Researcher: A glutamate flanked by an arginine and a phenylalanine marks a mostly helical site on our target, a DNA-binding response regulator from a Verrucomicrobiota bacterium. The binder is a nanobody, numbered sequentially along its chain.

Target: MCAQAMKAGAVDFLPKPVRSKKLFDCVERALTRSTEQRRHAAEKNTARRLLDLITPREFEVMQLLITGMLNKQVGGALGITEKTVKCHRGHLMQKLGVTSVAELIGLVRKAQVPPPVRSPTKVA

Starting nanobody: DVQLQASGGGSVQAGGSLRLSCVASQNNVFGFSAGWYRQVPGSQRERVALIAYSKADYAGSVEGRFTISRDNAKNSIYLQMNNLKPEDSAVYYCRALPPRVYWGQGTQVTVSS

The two are predicted to dock like this:
Amino acid sequence: MCAQAMKAGAVDFLPKPVRSKKLFDCVERALTRSTEQRRHAAEKNTARRLLDLITPREFEVMQLLITGMLNKQVGGALGITEKTVKCHRGHLMQKLGVTSVAELIGLVRKAQVPPPVRSPTKVA
Amino acid sequence: DVQLQASGGGSVQAGGSLRLSCVASQNNVFGFSAGWYRQVPGSQRERVALIAYSKADYAGSVEGRFTISRDNAKNSIYLQMNNLKPEDSAVYYCRALPPRVYWGQGTQVTVSS
Repeated sequence: MCAQAMKAGAVDFLPKPVRSKKLFDCVERALTRSTEQRRHAAEKNTARRLLDLITPREFEVMQLLITGMLNKQVGGALGITEKTVKCHRGHLMQKLGVTSVAELIGLVRKAQVPPPVRSPTKVA
Repeated sequence: DVQLQASGGGSVQAGGSLRLSCVASQNNVFGFSAGWYRQVPGSQRERVALIAYSKADYAGSVEGRFTISRDNAKNSIYLQMNNLKPEDSAVYYCRALPPRVYWGQGTQVTVSS
């Protein structure tokens, strides 16, 4: 308990100089940061749920496409035909709701993919 | 440079089990996509198992018998191979992807009748 509060009730009646602009700016910055943090978490979760829709092979095709590889180069790296790459590319873009490699890059960045956690293990 | 070291191969009788391991020399190498491939002389490498993001996928010939797993804390992936058959005999390679494809040196698996 503050000794001032017990000795001088008049202190409680004095107007405190509050710099309203400085206080509002501090609160506004805190609210803005909280809102941005929630938005980024929601974007990350949404992007990750979309990535759950594609197969492991589609995920690999996506990862190579975002490095700038052409369909033929992706096929060479994965040991599959260019025709098969185009099929995977079409399916993954439809599932993810994107129409370009630029949009794929954006989605992967938002998802912060993949997490460093251990994958599920099939236990006998 | 990233190096992948595969191990755990050997000889086993049909019906037996083996567990392959692959260790990466750097962190987060297996964070996106990792897999096991195999090759017999005169053939192309074929995909055996692939783990990417939250899912795993297997070649039809090994589904139900093989299990891929990933331990990012140990920079490792594994392939548990159960109920092995002679046609599973091959050199097994681990692979990491992307942004660049990295291959391990391979480990020989030989399954006797």

Modeller: Every structure and binding outcome here is computed, and nothing is measured. That glutamate, Glu60, forms a hydrogen bond with the binder's Ser33 and a salt bridge with its Arg95. Each mutant is compared with the template, meaning the best design so far.

Researcher: The binder's Phe32, in CDR1, rests against target Gln63 and Pro114, while Ile51, in CDR2, has no lasting contact. If we introduce Phe32Met/Ile51Leu, should we expect improvement?

Modeller: No, expect no meaningful change, so the template stays. Methionine keeps target Gln63 and trades Pro114 for Phe59 and Val113, perhaps an even exchange of nonpolar surface. Leu51 gains no partner.

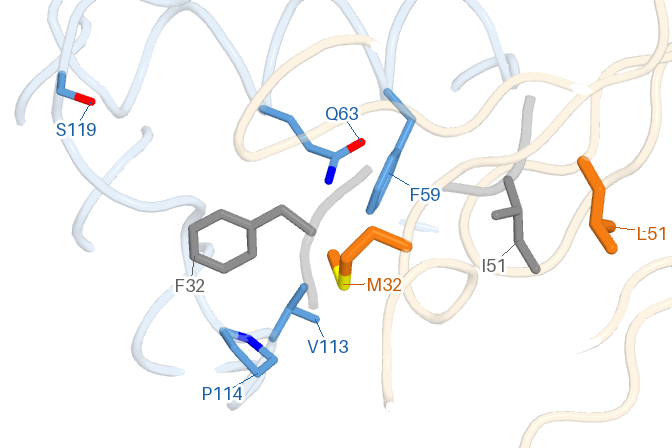
Phe32Met/Ile51Leu near target Phe59, Gln63 and Val113, with old side chains gray, new ones orange and target residues blue. Here and below, any dashes link polar atoms that lie close in one sampled model; the text counts only contacts that most of the models share.

Researcher: In CDR1, Gly31 is free, Phe32 meets target Gln63 and Ser33 bonds to Glu60. CDR2's Tyr53 covers target Leu51, Asp52, Phe59 and Val113. Briefly, Gly31Asn/Phe32Ser/Ser33Tyr/Tyr53Leu and binding?

Modeller: Predicted to impair it badly, leaving no reliable pose. Losing the serine's bond or the aromatic rings could be responsible, but the effects are inseparable.

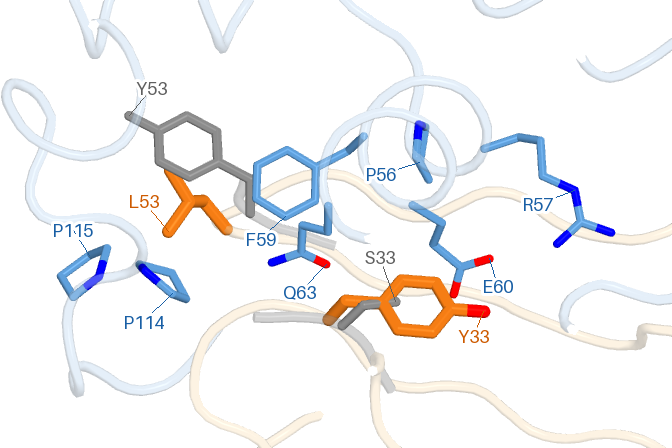
Ser33Tyr/Tyr53Leu overlaid on the template pose, near target Phe59, Glu60 and Gln63.

Researcher: Beside Tyr53, the binder's Ser54 hydrogen-bonds to target Asp52. Is Tyr53Gly/Ser54Asp predicted to strengthen or weaken binding?

Modeller: To weaken it greatly, with no convincing placement. Glycine removes the ring and aspartate would face another acid, so both plausibly hurt.

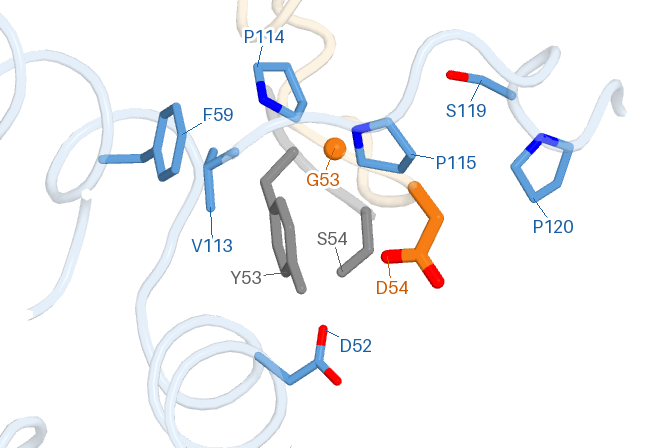
Tyr53Gly/Ser54Asp overlaid on the template pose, near target Asp52, Phe59 and Val113.

Researcher: CDR2's Ala52 lies against target Pro56 and Phe59, and CDR3's Pro98 has no regular partner. Does Ala52Tyr/Pro98Asn make the binder stickier?

Modeller: No, about equally sticky in the prediction, and it is not kept. Tyr52 retains alanine's partners, and Asn98 bonds to the target's Val117 backbone. However, the binder shifts and loses its Ser54 bond, so gains and losses may cancel.

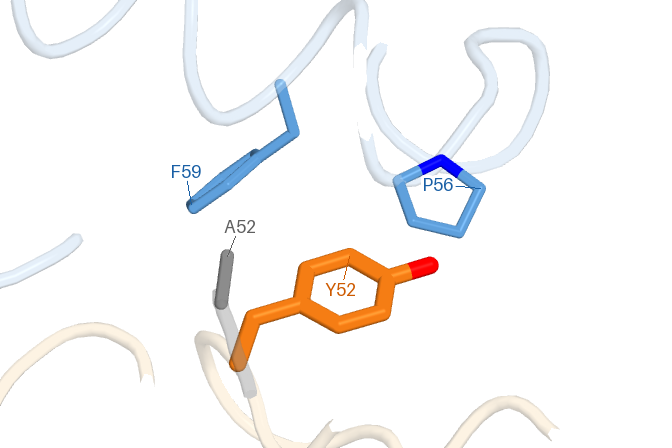
Ala52Tyr beside target Pro56 and Phe59.

Researcher: The binder's Tyr53 covers target Phe59, and CDR3's Arg95 pairs with target Glu60 near Arg57. Binder Ile51 and Pro99 lack steady contacts. Should we expect improvement from Ile51Thr/Tyr53Thr/Arg95Ser/Pro99Tyr?

Modeller: No, expect a steep decline and an uncertain pose. Losing both ring and salt bridge probably outweighs any relief of repulsion between the arginines.

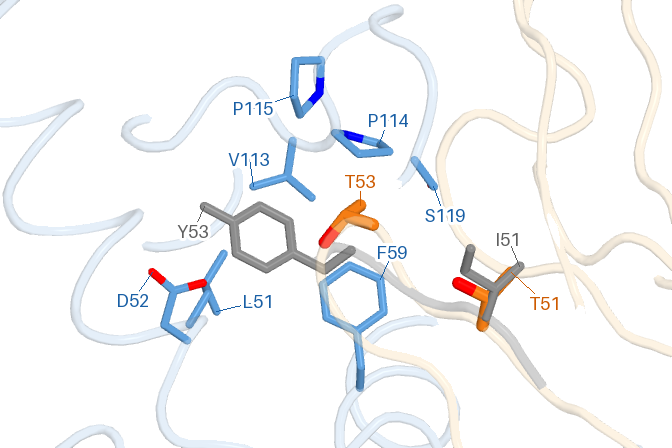
Ile51Thr/Tyr53Thr overlaid on the template pose, near target Leu51, Asp52 and Phe59.

Researcher: Back to the binder's Phe32, against target Gln63 and Pro114. Briefly, Phe32Val and binding?

Modeller: Predicted to improve it, and this becomes the template. Valine keeps Gln63 and releases Pro114 as the pose shifts. A compact side chain may let the nanobody settle more comfortably.

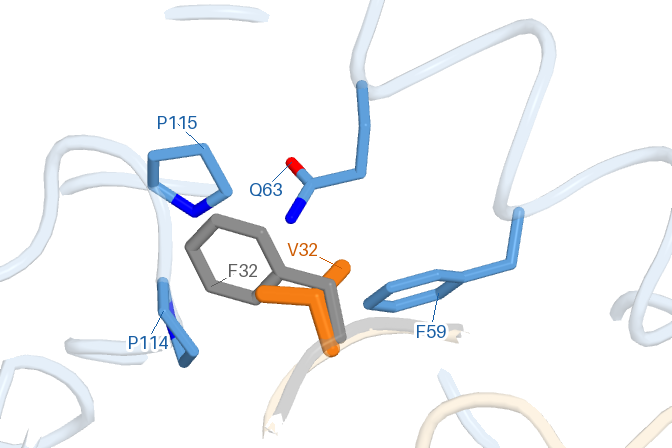
Phe32Val near target Gln63 and Pro114, with the old binder overlaid on the new pose.

Researcher: Binder Ala52 and Asp57 both lean on target Pro56, CDR3's Val101 grazes target Ala77, and CDR1's Asn27 is free. Is Asn27Phe/Ala52Glu/Asp57Tyr/Val101Tyr predicted to strengthen or weaken binding?

Modeller: To weaken it sharply, without a credible complex. A charge against nonpolar target Pro56 and Phe59 could be costly, as could crowding by the new rings.

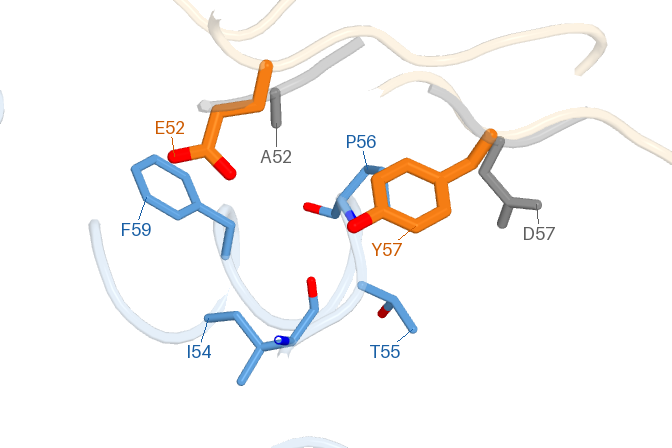
Ala52Glu/Asp57Tyr overlaid on the template pose, near target Thr55, Pro56 and Phe59.

Researcher: CDR2's Leu50 sits against target Pro56, Arg57 and Glu60. Does Leu50Asp make the binder stickier?

Modeller: No, it is predicted to be far less sticky, with no dependable pose. Although Arg57 might attract it, aspartate likely sacrifices nonpolar packing and repels Glu60.

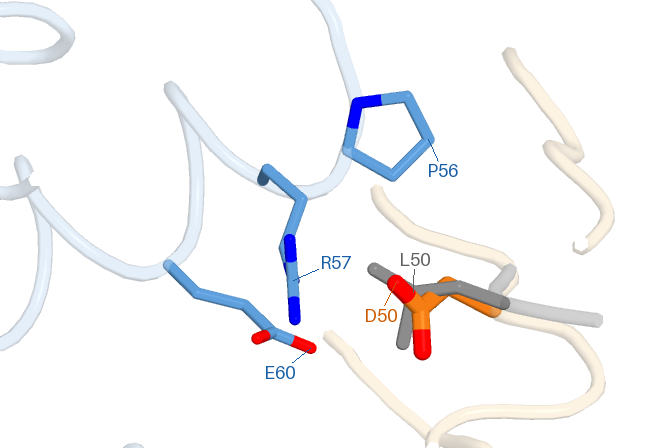
Leu50Asp beside target Pro56, Arg57 and Glu60.

Researcher: Binder Ser33 and Leu50 both meet target Glu60, Pro98 brushes target Leu64, and CDR1's Asn28 is free. With Asn28His/Ser33Ala/Leu50Val/Pro98Lys, should we expect improvement?

Modeller: No, expect a large decline and no clear placement. Alanine cannot supply serine's hydrogen bond and valine has less reach than leucine, though neither is isolated as the cause.

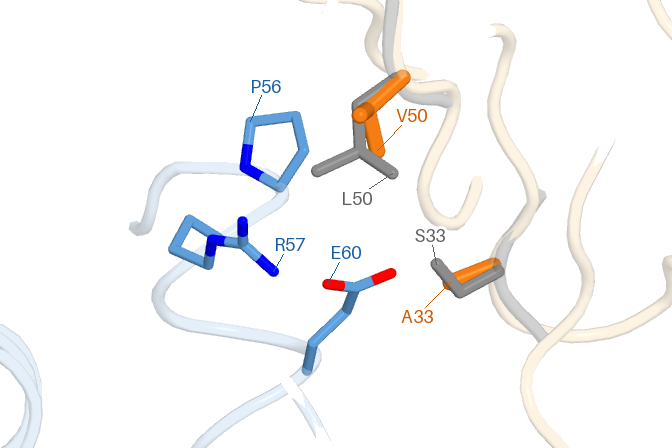
Ser33Ala/Leu50Val overlaid on the template pose, near target Pro56, Arg57 and Glu60.

Researcher: CDR2's Lys55 bonds to the target's Asp52 backbone and lies along Pro56. Briefly, Lys55Gly and binding?

Modeller: Predicted to impair it severely, leaving the pose unresolved. Glycine offers neither the long side chain nor its hydrogen-bond donor, and may also loosen the loop.

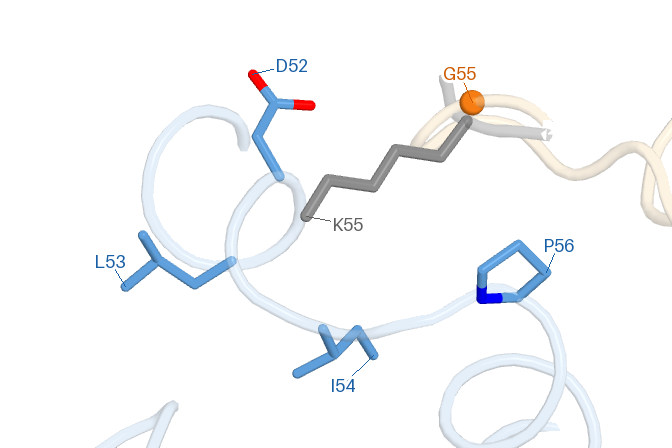
Lys55Gly overlaid on the template pose, near target Asp52 and Pro56.

Researcher: The binder's Pro98 only skims target Leu64. Is Pro98Ile predicted to strengthen or weaken binding?

Modeller: To strengthen it, so it joins the template. Isoleucine merely brushes target Val117, but the neighbouring Leu97 now presses on target Leu64. The benefit may come indirectly, through loop shape.

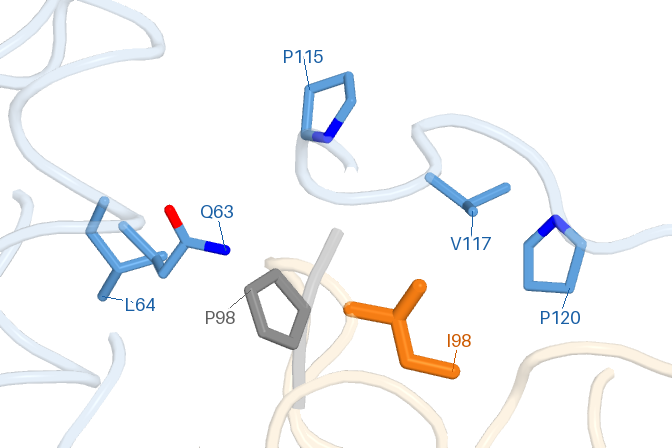
Pro98Ile near target Leu64 and Val117.

Researcher: The binder's Tyr53 still spans target Leu51, Asp52, Phe59 and Val113. Does Tyr53Gln make it stickier?

Modeller: No, less sticky, as modelled. Glutamine keeps only Phe59, the pose moves, and the binder's Ser54 loses its bond. The broad ring seems both to cover this patch and to position its neighbour.

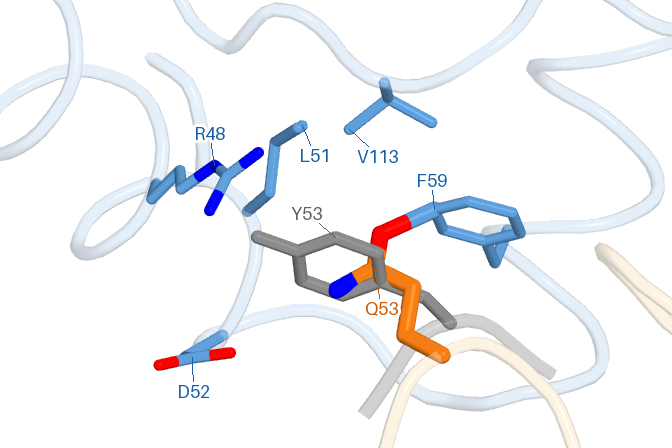
Tyr53Gln among target Leu51, Asp52, Phe59 and Val113.

Researcher: CDR2's Ala56 hardly reaches target Pro56. If we introduce Ala56Leu, should we expect improvement?

Modeller: No, expect a decline. Leucine's contact stays marginal, while binder Val32 and Val101 gain packing with target Pro114 and Ala77, respectively. The contacts do not explain this result.

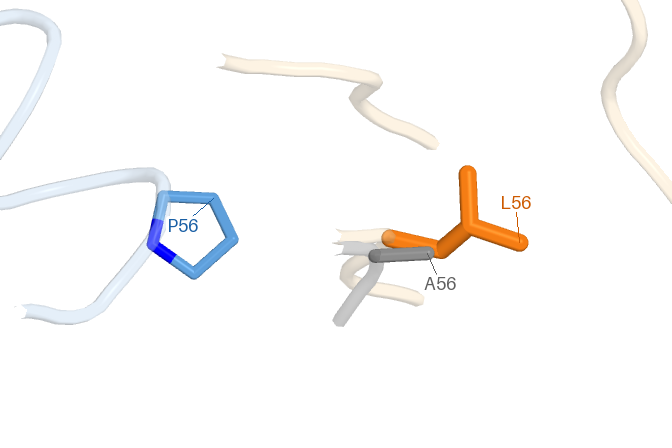
Ala56Leu beside target Pro56.

Researcher: CDR3's Pro99 rests on target Pro116. Briefly, Pro99Gly and binding?

Modeller: Predicted to improve it, and it is carried forward. Glycine lightly touches target Leu64, Met69, Pro116 and Val117. A freer backbone may help CDR3 fit between the target's helices and tail.

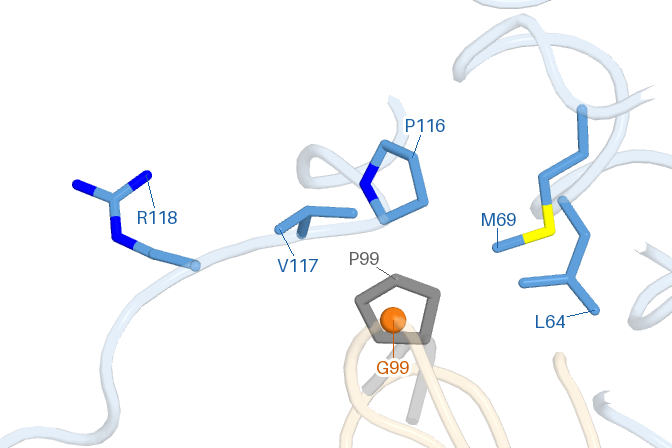
Pro99Gly near target Leu64, Met69, Pro116 and Val117.

Researcher: The binder's Ser54 hydrogen-bonds to target Asp52. Is Ser54Asp alone predicted to strengthen or weaken binding?

Modeller: To weaken it drastically, with no trustworthy pose even though the binder retains Tyr53. Replacing a hydroxyl with a carboxylate probably turns a hydrogen bond into repulsion.

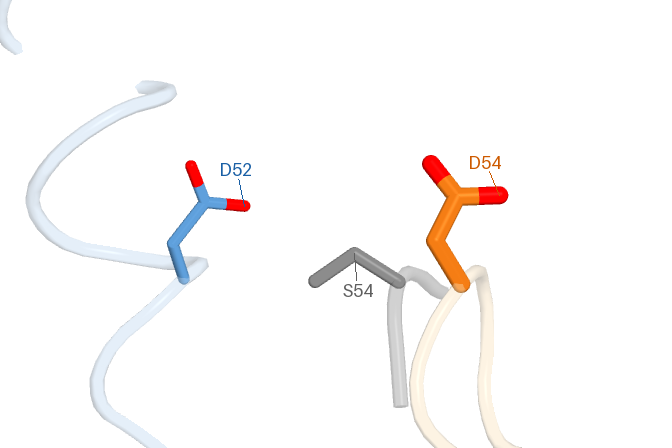
Ser54Asp overlaid on the template pose, beside target Asp52.

Researcher: Binder Ala52 meets target Pro56 and Phe59, and Lys55 holds the target's Asp52 backbone. CDR1's Val29 and CDR3's Tyr102 have no lasting partners. Does Val29Ile/Ala52Gly/Lys55Arg/Tyr102Lys make the binder stickier?

Modeller: Yes, stickier by prediction, giving a new template. Arg55 bonds to the target's Leu53 backbone and lies on Thr55, despite the like charge of target Lys95 nearby. Gly52 touches only lightly, Ile29 and Lys102 stay free, and Val101 gains a backbone bond with target Ala77. The new bonds may help, but no single mutation can take the credit.

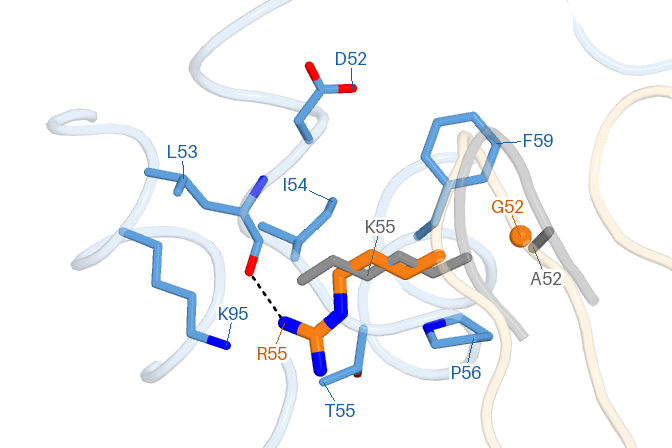
Ala52Gly/Lys55Arg near target Leu53, Thr55, Pro56 and Lys95.

Researcher: The binder's Tyr53 now also reaches target Arg48, and CDR3's Arg100 leans on target Ala77. Should we expect improvement from Tyr53Val/Arg100Phe?

Modeller: No, expect a large decline, without a settled pose. Valine is probably too short to span tyrosine's patch, though Arg100Phe may contribute.

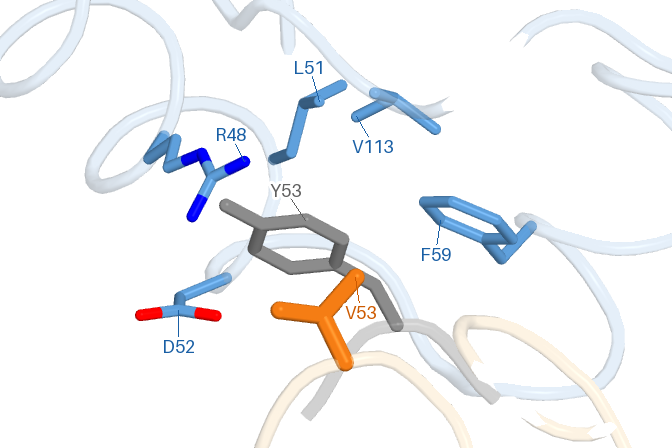
Tyr53Val among target Arg48, Leu51, Phe59 and Val113.

Researcher: Alongside those Tyr53 and Arg100 contacts, binder Arg55 holds the target's Leu53 backbone, and Gly99 grazes target Leu64, Met69 and Ala77. Briefly, Tyr53Asn/Arg55Gln/Gly99Glu/Arg100Lys and binding?

Modeller: Predicted to impair it heavily, with no reliable placement. Losing the ring is a likely contributor, but the other mutations could also matter.

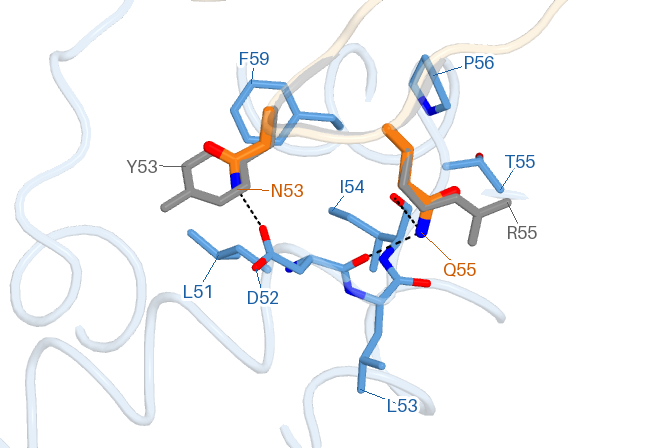
Tyr53Asn/Arg55Gln near target Asp52, Leu53, Thr55 and Phe59.

Researcher: The binder's Asn28 just reaches target Val117, and its Ile51 skims target Pro56. Is Asn28Gly/Ile51Met predicted to strengthen or weaken binding?

Modeller: To strengthen it, and both are kept. Their contacts remain faint and binder Arg100 leaves target Ala77, so the interface offers no clear explanation.

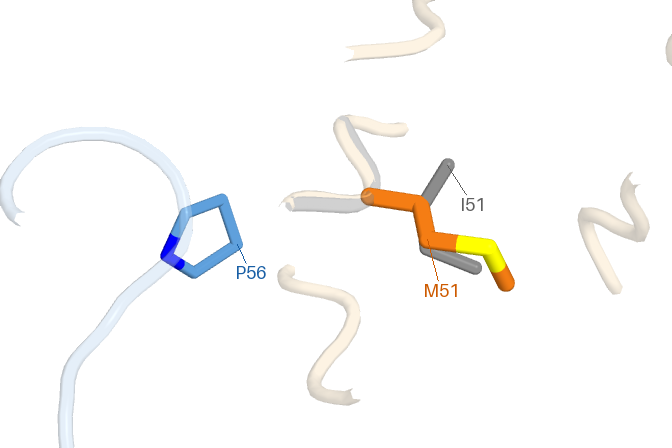
Ile51Met beside target Pro56.

Researcher: Which design is best overall?

Modeller: That mutant, which carries Asn28Gly/Val29Ile/Phe32Val/Ile51Met/Ala52Gly/Lys55Arg/Pro98Ile/Pro99Gly/Tyr102Lys. It is predicted to bind far better than the starting nanobody, with a confidently modelled interface.

Its sequence: DVQLQASGGGSVQAGGSLRLSCVASQNGIFGVSAGWYRQVPGSQRERVALMGYSRADYAGSVEGRFTISRDNAKNSIYLQMNNLKPEDSAVYYCRALIGRVKWGQGTQVTVSS

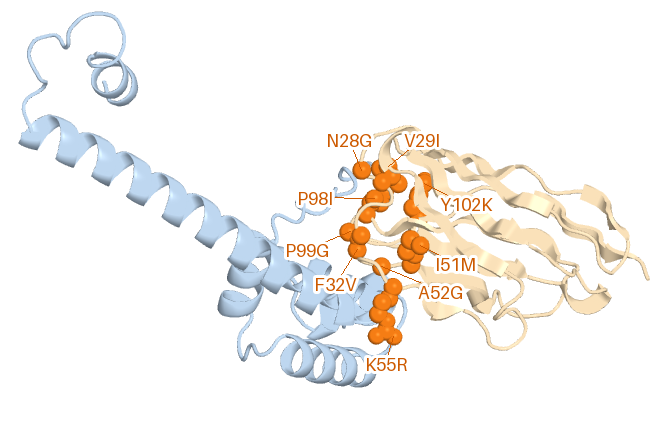
The final complex, with the target pale blue, the binder pale orange and side chains that differ from the start as orange spheres.

Researcher: What does this target want from a binder?

Modeller: In CDR2, the predictions favor tyrosine at 53 across the target's Leu51, Phe59 and Val113 patch, a small hydroxyl at 54 facing target Asp52, and a long donor, lysine or arginine, at 55 reaching the target backbone. Nonpolar Leu50 covers target Pro56. Binder Ser33, Arg95 and Leu97 surround target Glu60 with a hydrogen bond, a salt bridge and packing, although no mutant isolates their roles.

They also favor compact valine at binder position 32, and isoleucine and glycine over the prolines at 98 and 99, in a CDR3 that ends up hydrogen-bonded to target Ser119. They argue against aspartate at binder positions 50 and 54, glycine at 55 and leucine at 56, and every mutant that gives up Tyr53 is predicted to bind worse.